# A nanobody against HPr, side chain by side chain

The starting design is a nanobody that sits across a helical face of the phosphocarrier protein HPr from Eubacteriales.

Target: MESFTYTIKCEIGIHARPAAMLVKQTQSYTSEVILSAQGKRANAKKLLAVLKLGVSKEVKVTVTLEGPDEAKEAQILEQYFQKNL

Starting nanobody: QVQLVESGGGLVQPGGSLRLSCAASGFSISGYSMNWYRQVPGQGLEWVTSIFSDGDTQYADSVKGRFTVSRDNPKSTVSLQMNSLKPEDTGVYYCMAISEENVDIEHWGQGTQVTVSS

Computed backbone of the complex, before any changes:
């Protein structure tokens, strides 16, 4: 299991198009990916679940990956967050 | 042709109310999350509220308790009731649909102006 935290910087947060693009990114992964924020958890491969997190700018998100490629995918995903969110 | 059309914007005094409507044509909203965004002068695009395909809703902290979103899937419409309006609510309000089934499919309306001023 790999994990990292990130504080959201984009103005829209994880809503609408940022949420859709994040889901598209994680759907390519072999790992299970869980987002945790504000006492809620979501499968990062399911758009409705991600949208229901209600993650806005400045919210701290914990991302957890579990799978055979978890280390590589965690590194890629953390860079994705830094670049896009 | 797929289209979202917002209406109901206008000028209102602080403390007043407006009801925005979003009408969809060319597709069914029943599989979509429907969203309201606003472009506030000087702040860019801000998420306001969402109503999901199962009827659940979420609101930005700045509008909780004042705004109520609803949907009518048979009529392909979404409504935003805005009460206790503040000058900070001034902006262009956009309706947006995103497919819960296919993340690449999204539709945006053209926007409707809301101005809250004395």
């Amino acid at each position: 299991m790999e994990s990292f935290t990130y504080t959201i910087k984009c103005e829209i947060g994880i809503h609408a198009r940022p949420a859709a693009m994040l889901v598209k990114q994680t759907q390519s992964y072999t790992s299970e990916v869980i987002l945790s924020a504000q006492g809620k958890r979501a499968n990062a491969k399911k758009l409705l679940a991600v949208l229901k997190l209600g993650v806005s700018k400045e919210v701290k998100v914990t991302v957890t990956l579990e799978g055979p490629d978890e280390a590589k995918e965690a590194q890629i995903l953390e860079q994705y967050f830094q670049k896009n969110l | 042709q797929v289209q979202l059309v917002e209406s109901g914007g206008g000028l209102v005094q602080p403390g007043g109310s407006l009801r925005l409507s979003c009408a969809a044509s060319g597709f069914s909203i029943s599989g979509y999350s429907m969203n309201w965004y606003r472009q506030v002068p000087g702040q860019g695009l801000e998420w306001v509220t969402s109503i999901f395909s199962d009827g659940d809703t979420q609101y930005a902290d700045s509008v909780k308790g004042r705004f109520t979103v609803s949907r009518d899937n048979p009529k392909s419409t979404v409504s935003l009731q805005m009460n206790s309006l503040k000058p900070e609510d001034t902006g262009v309000y956009y309706c947006m649909a995103i497919s819960e089934e296919n993340v690449d499919i999204e539709h945006w309306g053209q926007g409707t102006q809301v101005t809250v001023s004395s």

Numbering runs sequentially along each chain, without an antibody scheme. All structures and outcomes here are computer predictions, and real binding may differ.

The binder's F52 in CDR2 and I98 and V103 in CDR3 cover a hydrophobic patch formed by the target's A16, A20, V23, L47, L48 and L51. Framework residues Y37 and W47 meet the target loop carrying I12, H15 and A16. Around the rim, the binder's D54 and D56 form salt bridges with target K52, D104 with target K24, and E106 with target R17.

## The charged rim

Round 1 combines I98M and D104I in CDR3, where I98 rests on target A16 and L47 and D104 pairs with target K24. Predicted binding trails that of the starting design. The variant has no reliable pose, but isoleucine cannot form a salt bridge, which may be part of the cost.

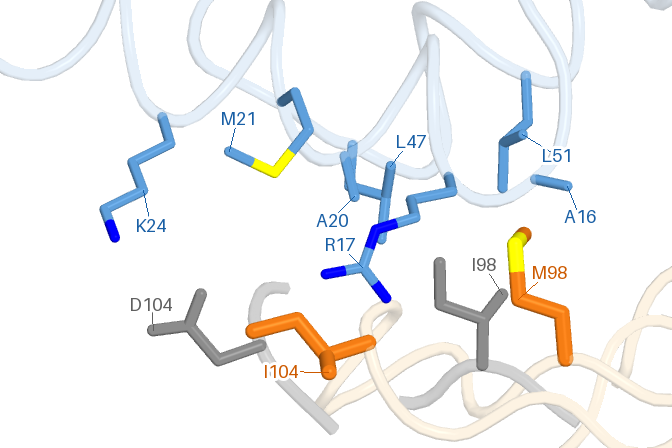
I98M and D104I near target A16, K24 and L47, with old side chains gray, new ones orange and target residues blue. Each close-up shows one of several predicted models, with close polar atoms joined by dashes; only those that persist from model to model count as bonds in the text.

Round 2 tries S33K in CDR1 and Q58E in CDR2. S33 grazes target L48 and L51, while Q58 lies against target K52 and hydrogen bonds to its backbone. The pair likely disfavors complex formation. No convincing pose emerges, and a lysine may be poorly suited to the space beside two leucines.

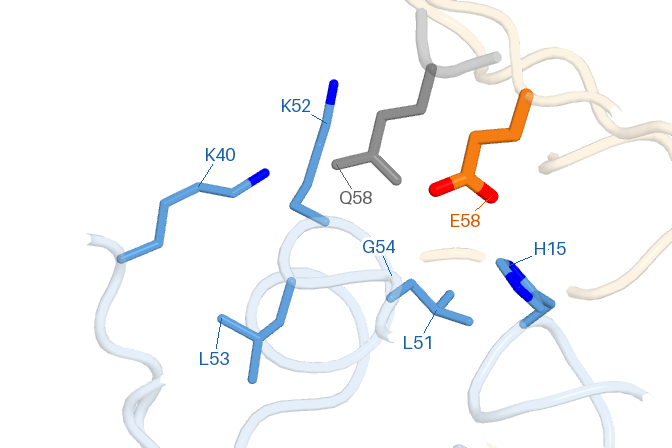
Q58E beside target H15, L51 and K52.

Round 3 brings D54N, at a salt bridge to target K52, and S99H, at a light contact with target L47. This binder is predicted to underperform the starting design, and its placement is uncertain. Asparagine keeps aspartate's shape without its charge, so weaker attraction is plausible, though histidine's bulk could also matter.

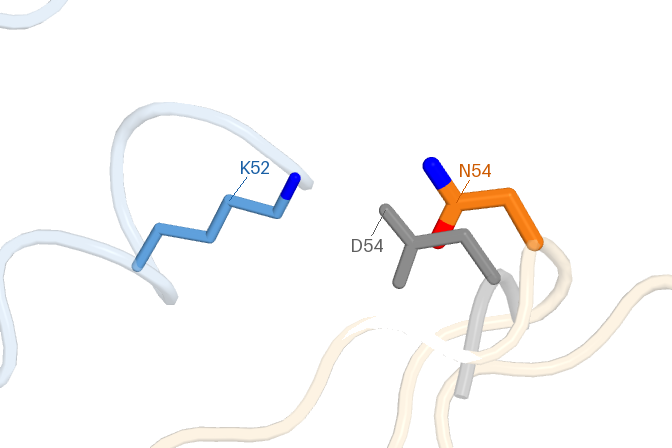
D54N beside target K52.

## CDR3 and the hydrophobic patch

Round 4 pairs Q58R, at the contact with target K52, with I98F, over target A16 and L47. Relative to the start, these substitutions raise predicted affinity, and the variant becomes the current lead. F98 reaches target A16, R17 and L51, while R58 keeps the backbone hydrogen bond but approaches the like-charged target K40. The ring's wider reach may offset that repulsion and the loss of other CDR3 contacts, including D104's salt bridge.

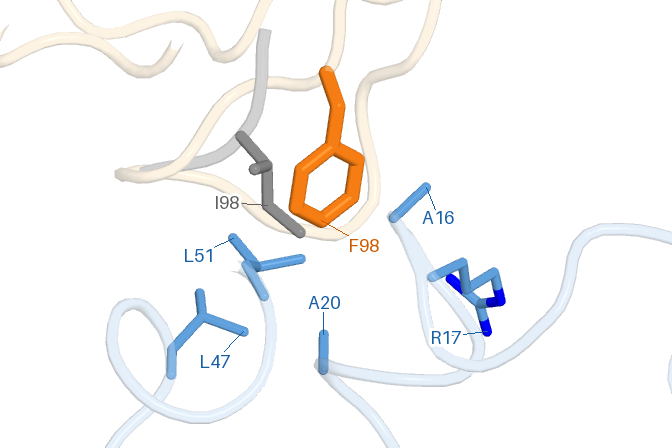
I98F among target A16, R17, L47 and L51.

Round 5 makes F98L and E106N. F98 covers target A16, R17 and L51, and E106 now only brushes target A16 and R17. Modelled binding falls far short of the current lead's. With no dependable pose, the smaller side chain and the missing charge both remain suspects.

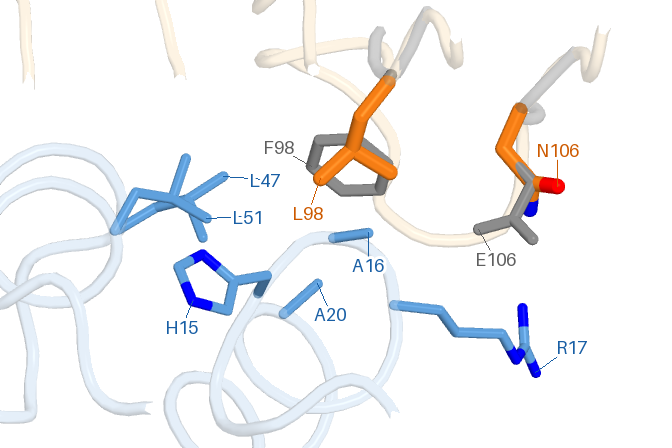
F98L and E106N near target A16, R17 and L51, with the variant laid onto the earlier pose.

Round 6 tests R58L, at the hydrogen bond to target K52, and F98I, which takes the ring off target A16, R17 and L51. Together they likely hinder complex formation. I98 touches only target A16, although the other CDR3 contacts return. L58 still leans on target K52 but loses the hydrogen bond, a possible cost.

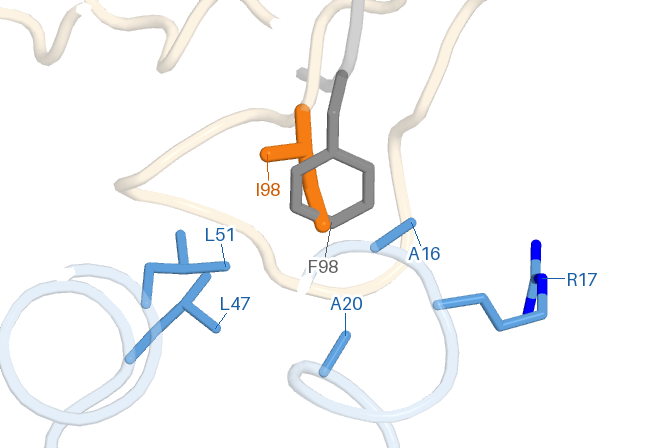
F98I near target A16, R17 and L51.

Round 7 introduces E100W and E106D. E100 skims target L47, L48 and L51, and E106 skims target A16 and R17. The binder is expected to perform far below the current lead, and no clear pose is found. Tryptophan may crowd the leucines, or the shorter aspartate may reach target R17 less easily.

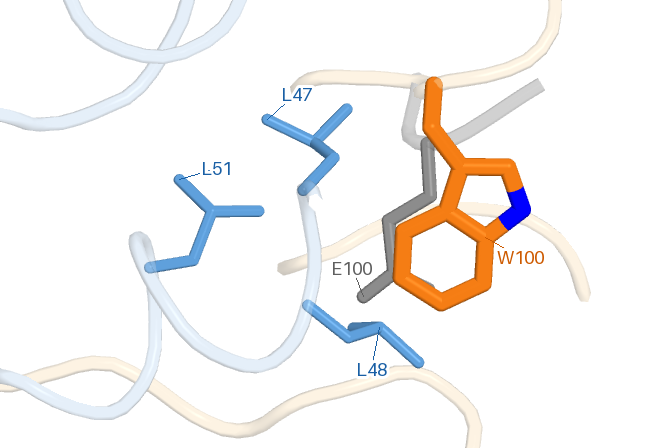
E100W beside target L47, L48 and L51.

Round 8 couples F52L with F98I. The binder's F52 sits on target L48, L51 and K52, and F98 on target A16, R17 and L51. Against the current lead, predicted affinity rises, so both substitutions carry forward alongside R58. The pose shifts: binder L52 holds target L48 and L51, I98 covers target A16, A20 and L47, and Y37 hydrogen bonds to the backbone of target R17. R58 also moves away from target K40. Since F98I was part of round 6's setback, its value seems to depend on its partners, and the smaller leucine may let the binder settle differently.

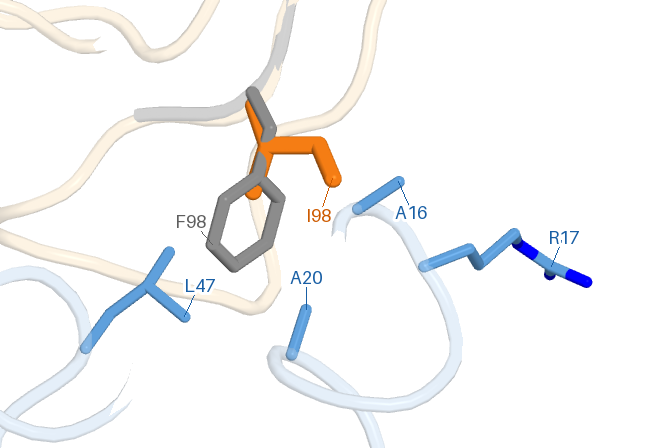
F98I among target A16, A20 and L47, with the old binder laid onto the new pose.

## CDR2 and its neighbors

Round 9 tries R58W and V103S. R58 now touches target H15 and hydrogen bonds to the backbone of target L51, while V103 spans target A20, V23, K24 and L47. Computed binding is weaker than the current lead's. W58 keeps those contacts and adds target K52, L53 and G54, but S103 retains only target A20. Losing valine's hydrophobic cover may outweigh whatever tryptophan adds.

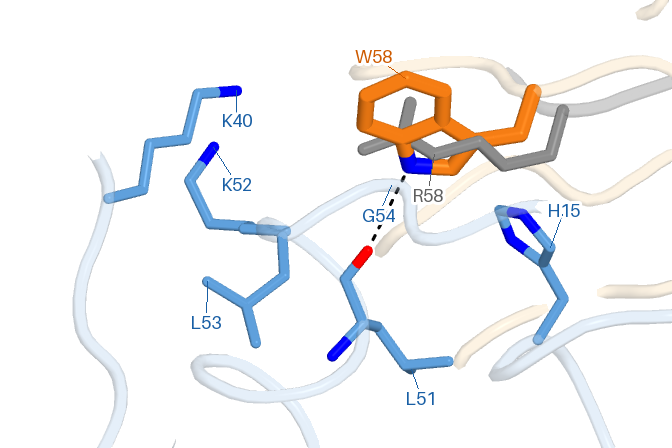
R58W beside target H15, L51, K52, L53 and G54.

Round 10 makes L52K, over target L48 and L51, and S99G, at the fringe of target L47. These changes likely work strongly against complex formation. The pose is unresolved, but the new lysine would put charge on a greasy surface near the target's own K52, and glycine could loosen CDR3.

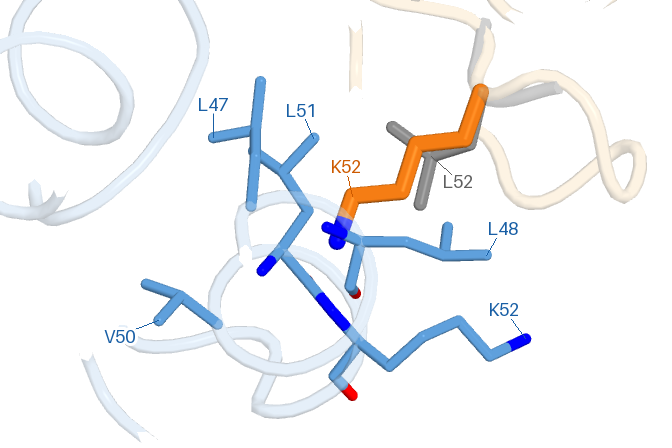
L52K near target L48, L51 and K52, with the variant laid onto the earlier pose.

Round 11 combines G55D and D56F. G55 has no lasting target contact, whereas D56 pairs with target K52. This binder is predicted to lag far behind the current lead. D55 finds no partner, and F56 lies against the lysine without a salt bridge. The lost charge pairing may be responsible, or CDR2 may need glycine's flexibility.

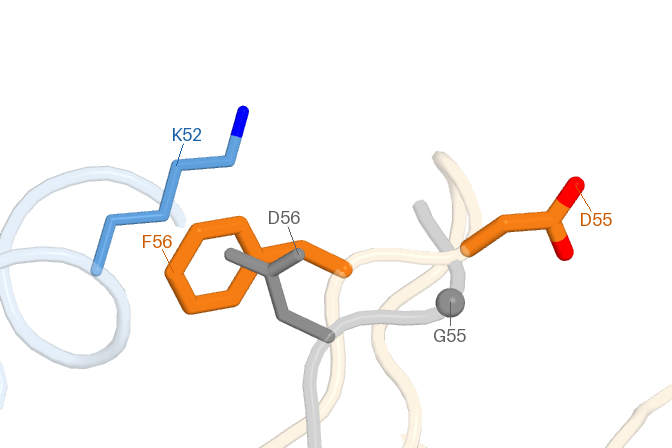
G55D and D56F near target K52.

Round 12 pairs S50V, at a glancing contact with target A16, with D56T, at the salt bridge to target K52. Compared with the current lead, expected affinity drops sharply, and no trustworthy pose appears. Threonine gives up the negative charge, while branched valine may not fit where serine does.

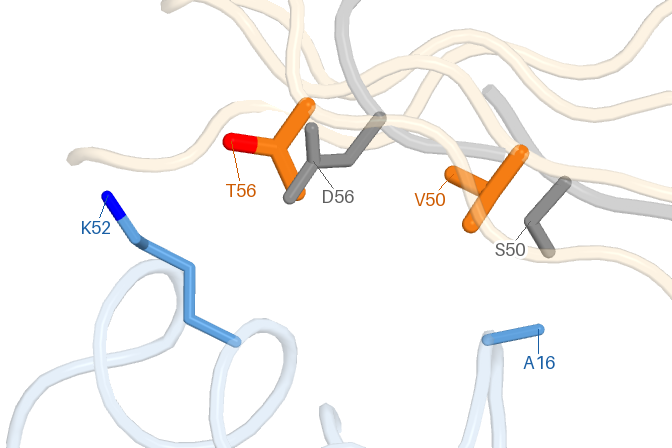
S50V and D56T near target A16 and K52.

## Around target A16 and L51

Round 13 tests S50T, beside target A16, and V103Y, over target A20, V23, K24 and L47. Predicted binding trails the current lead's by a wide margin. The variant has no settled pose, but both side chains grow, so crowding at either site is possible.

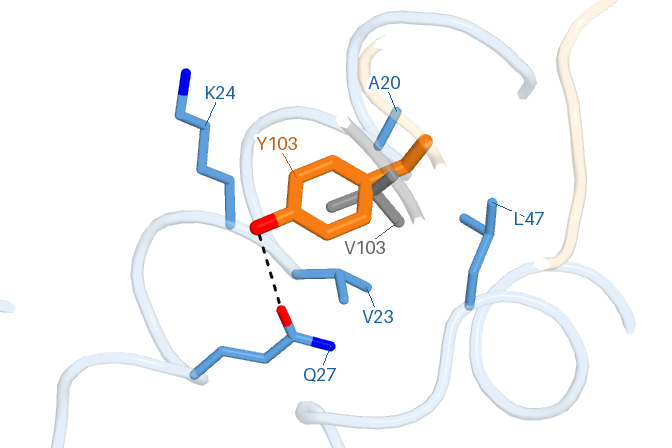
V103Y near target A20, V23, K24 and L47.

Round 14 brings N35H in CDR1 and S50N. N35 rests on target A16, which S50 only grazes. The combination likely disfavors complex formation heavily. H35 adds a contact with target L51, N50 hydrogen bonds to the backbone of target H15, and R58 swings back toward target K40, trading its hydrogen bond from target L51 to K52. These contacts do not readily explain so large a drop.

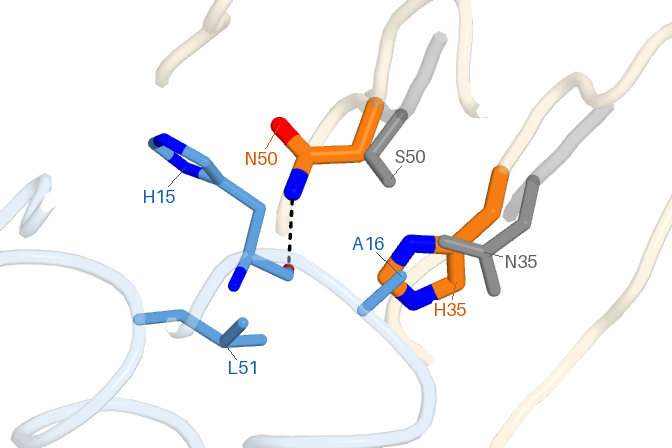
N35H and S50N near target H15, A16 and L51.

Round 15 makes L52T, on target L48 and L51, and S53E, which just reaches target L48. The binder is expected to fare much worse than the current lead, with no reliable placement. Both substitutions bring more polar chemistry to the target's leucines, which probably prefer a hydrocarbon partner.

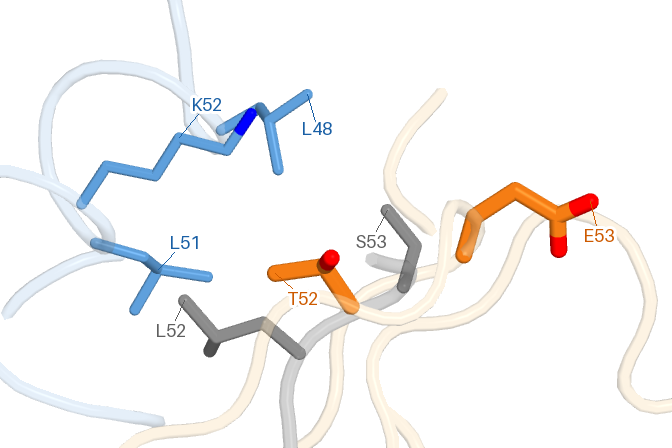
L52T and S53E near target L48, L51 and K52.

Round 16 combines S33T and R58Q. S33 grazes target L51, and R58 contacts target H15 and the backbone of target L51. With the current lead as baseline, predicted affinity rises, and both are kept. T33 now nestles against target L51, plausibly through its extra methyl group. Q58 preserves arginine's contacts and adds a hydrogen bond to target H15, while N35 loses touch with target A16. Either substitution could account for the gain.

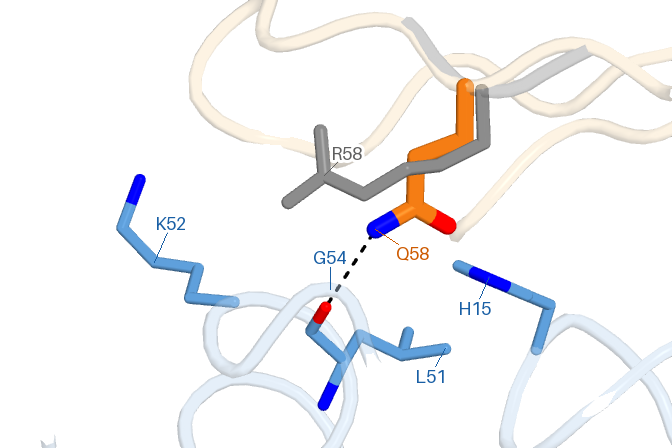
R58Q beside target H15 and L51.

## What HPr wants from a binder

The round 16 design is the best overall, with a confidently modelled interface and far better predicted binding than the start. Positions 58 and 98 have returned to their original residues, leaving only S33T and F52L.

Final nanobody: QVQLVESGGGLVQPGGSLRLSCAASGFSISGYTMNWYRQVPGQGLEWVTSILSDGDTQYADSVKGRFTVSRDNPKSTVSLQMNSLKPEDTGVYYCMAISEENVDIEHWGQGTQVTVSS

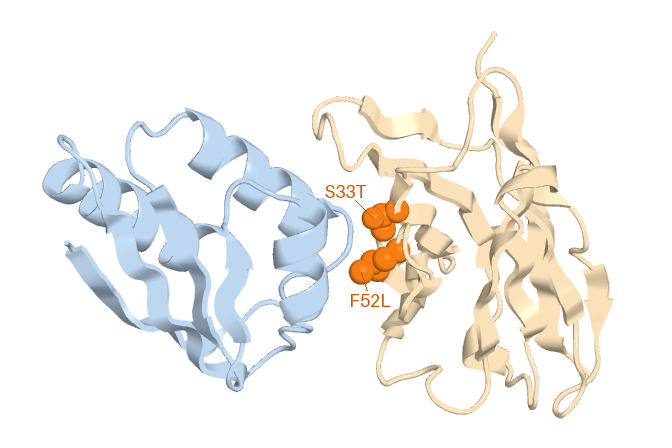
The final complex, with the target pale blue, the binder pale orange and side chains that differ from the start as orange spheres.

The predictions favor modest, largely hydrophobic side chains on the central patch: binder T33 and L52 on the target's L51 and L48 area, I98 on target A16 and A20, and V103 across target A20, V23 and L47. On the loop side, they favor a hydrogen bonder at binder position 58, with glutamine engaging target H15 and the L51 backbone, supported by framework Y37 and W47. The rim suits acids, with binder D54 and D56 facing target K52, D104 facing target K24, and E106 facing target R17.

The predictions argue against removing those acids, putting polar or charged residues at binder position 52, enlarging S50, or swapping V103 for serine or tyrosine. Because substitutions always come in pairs, each of these warnings is an inference about its share of the outcome.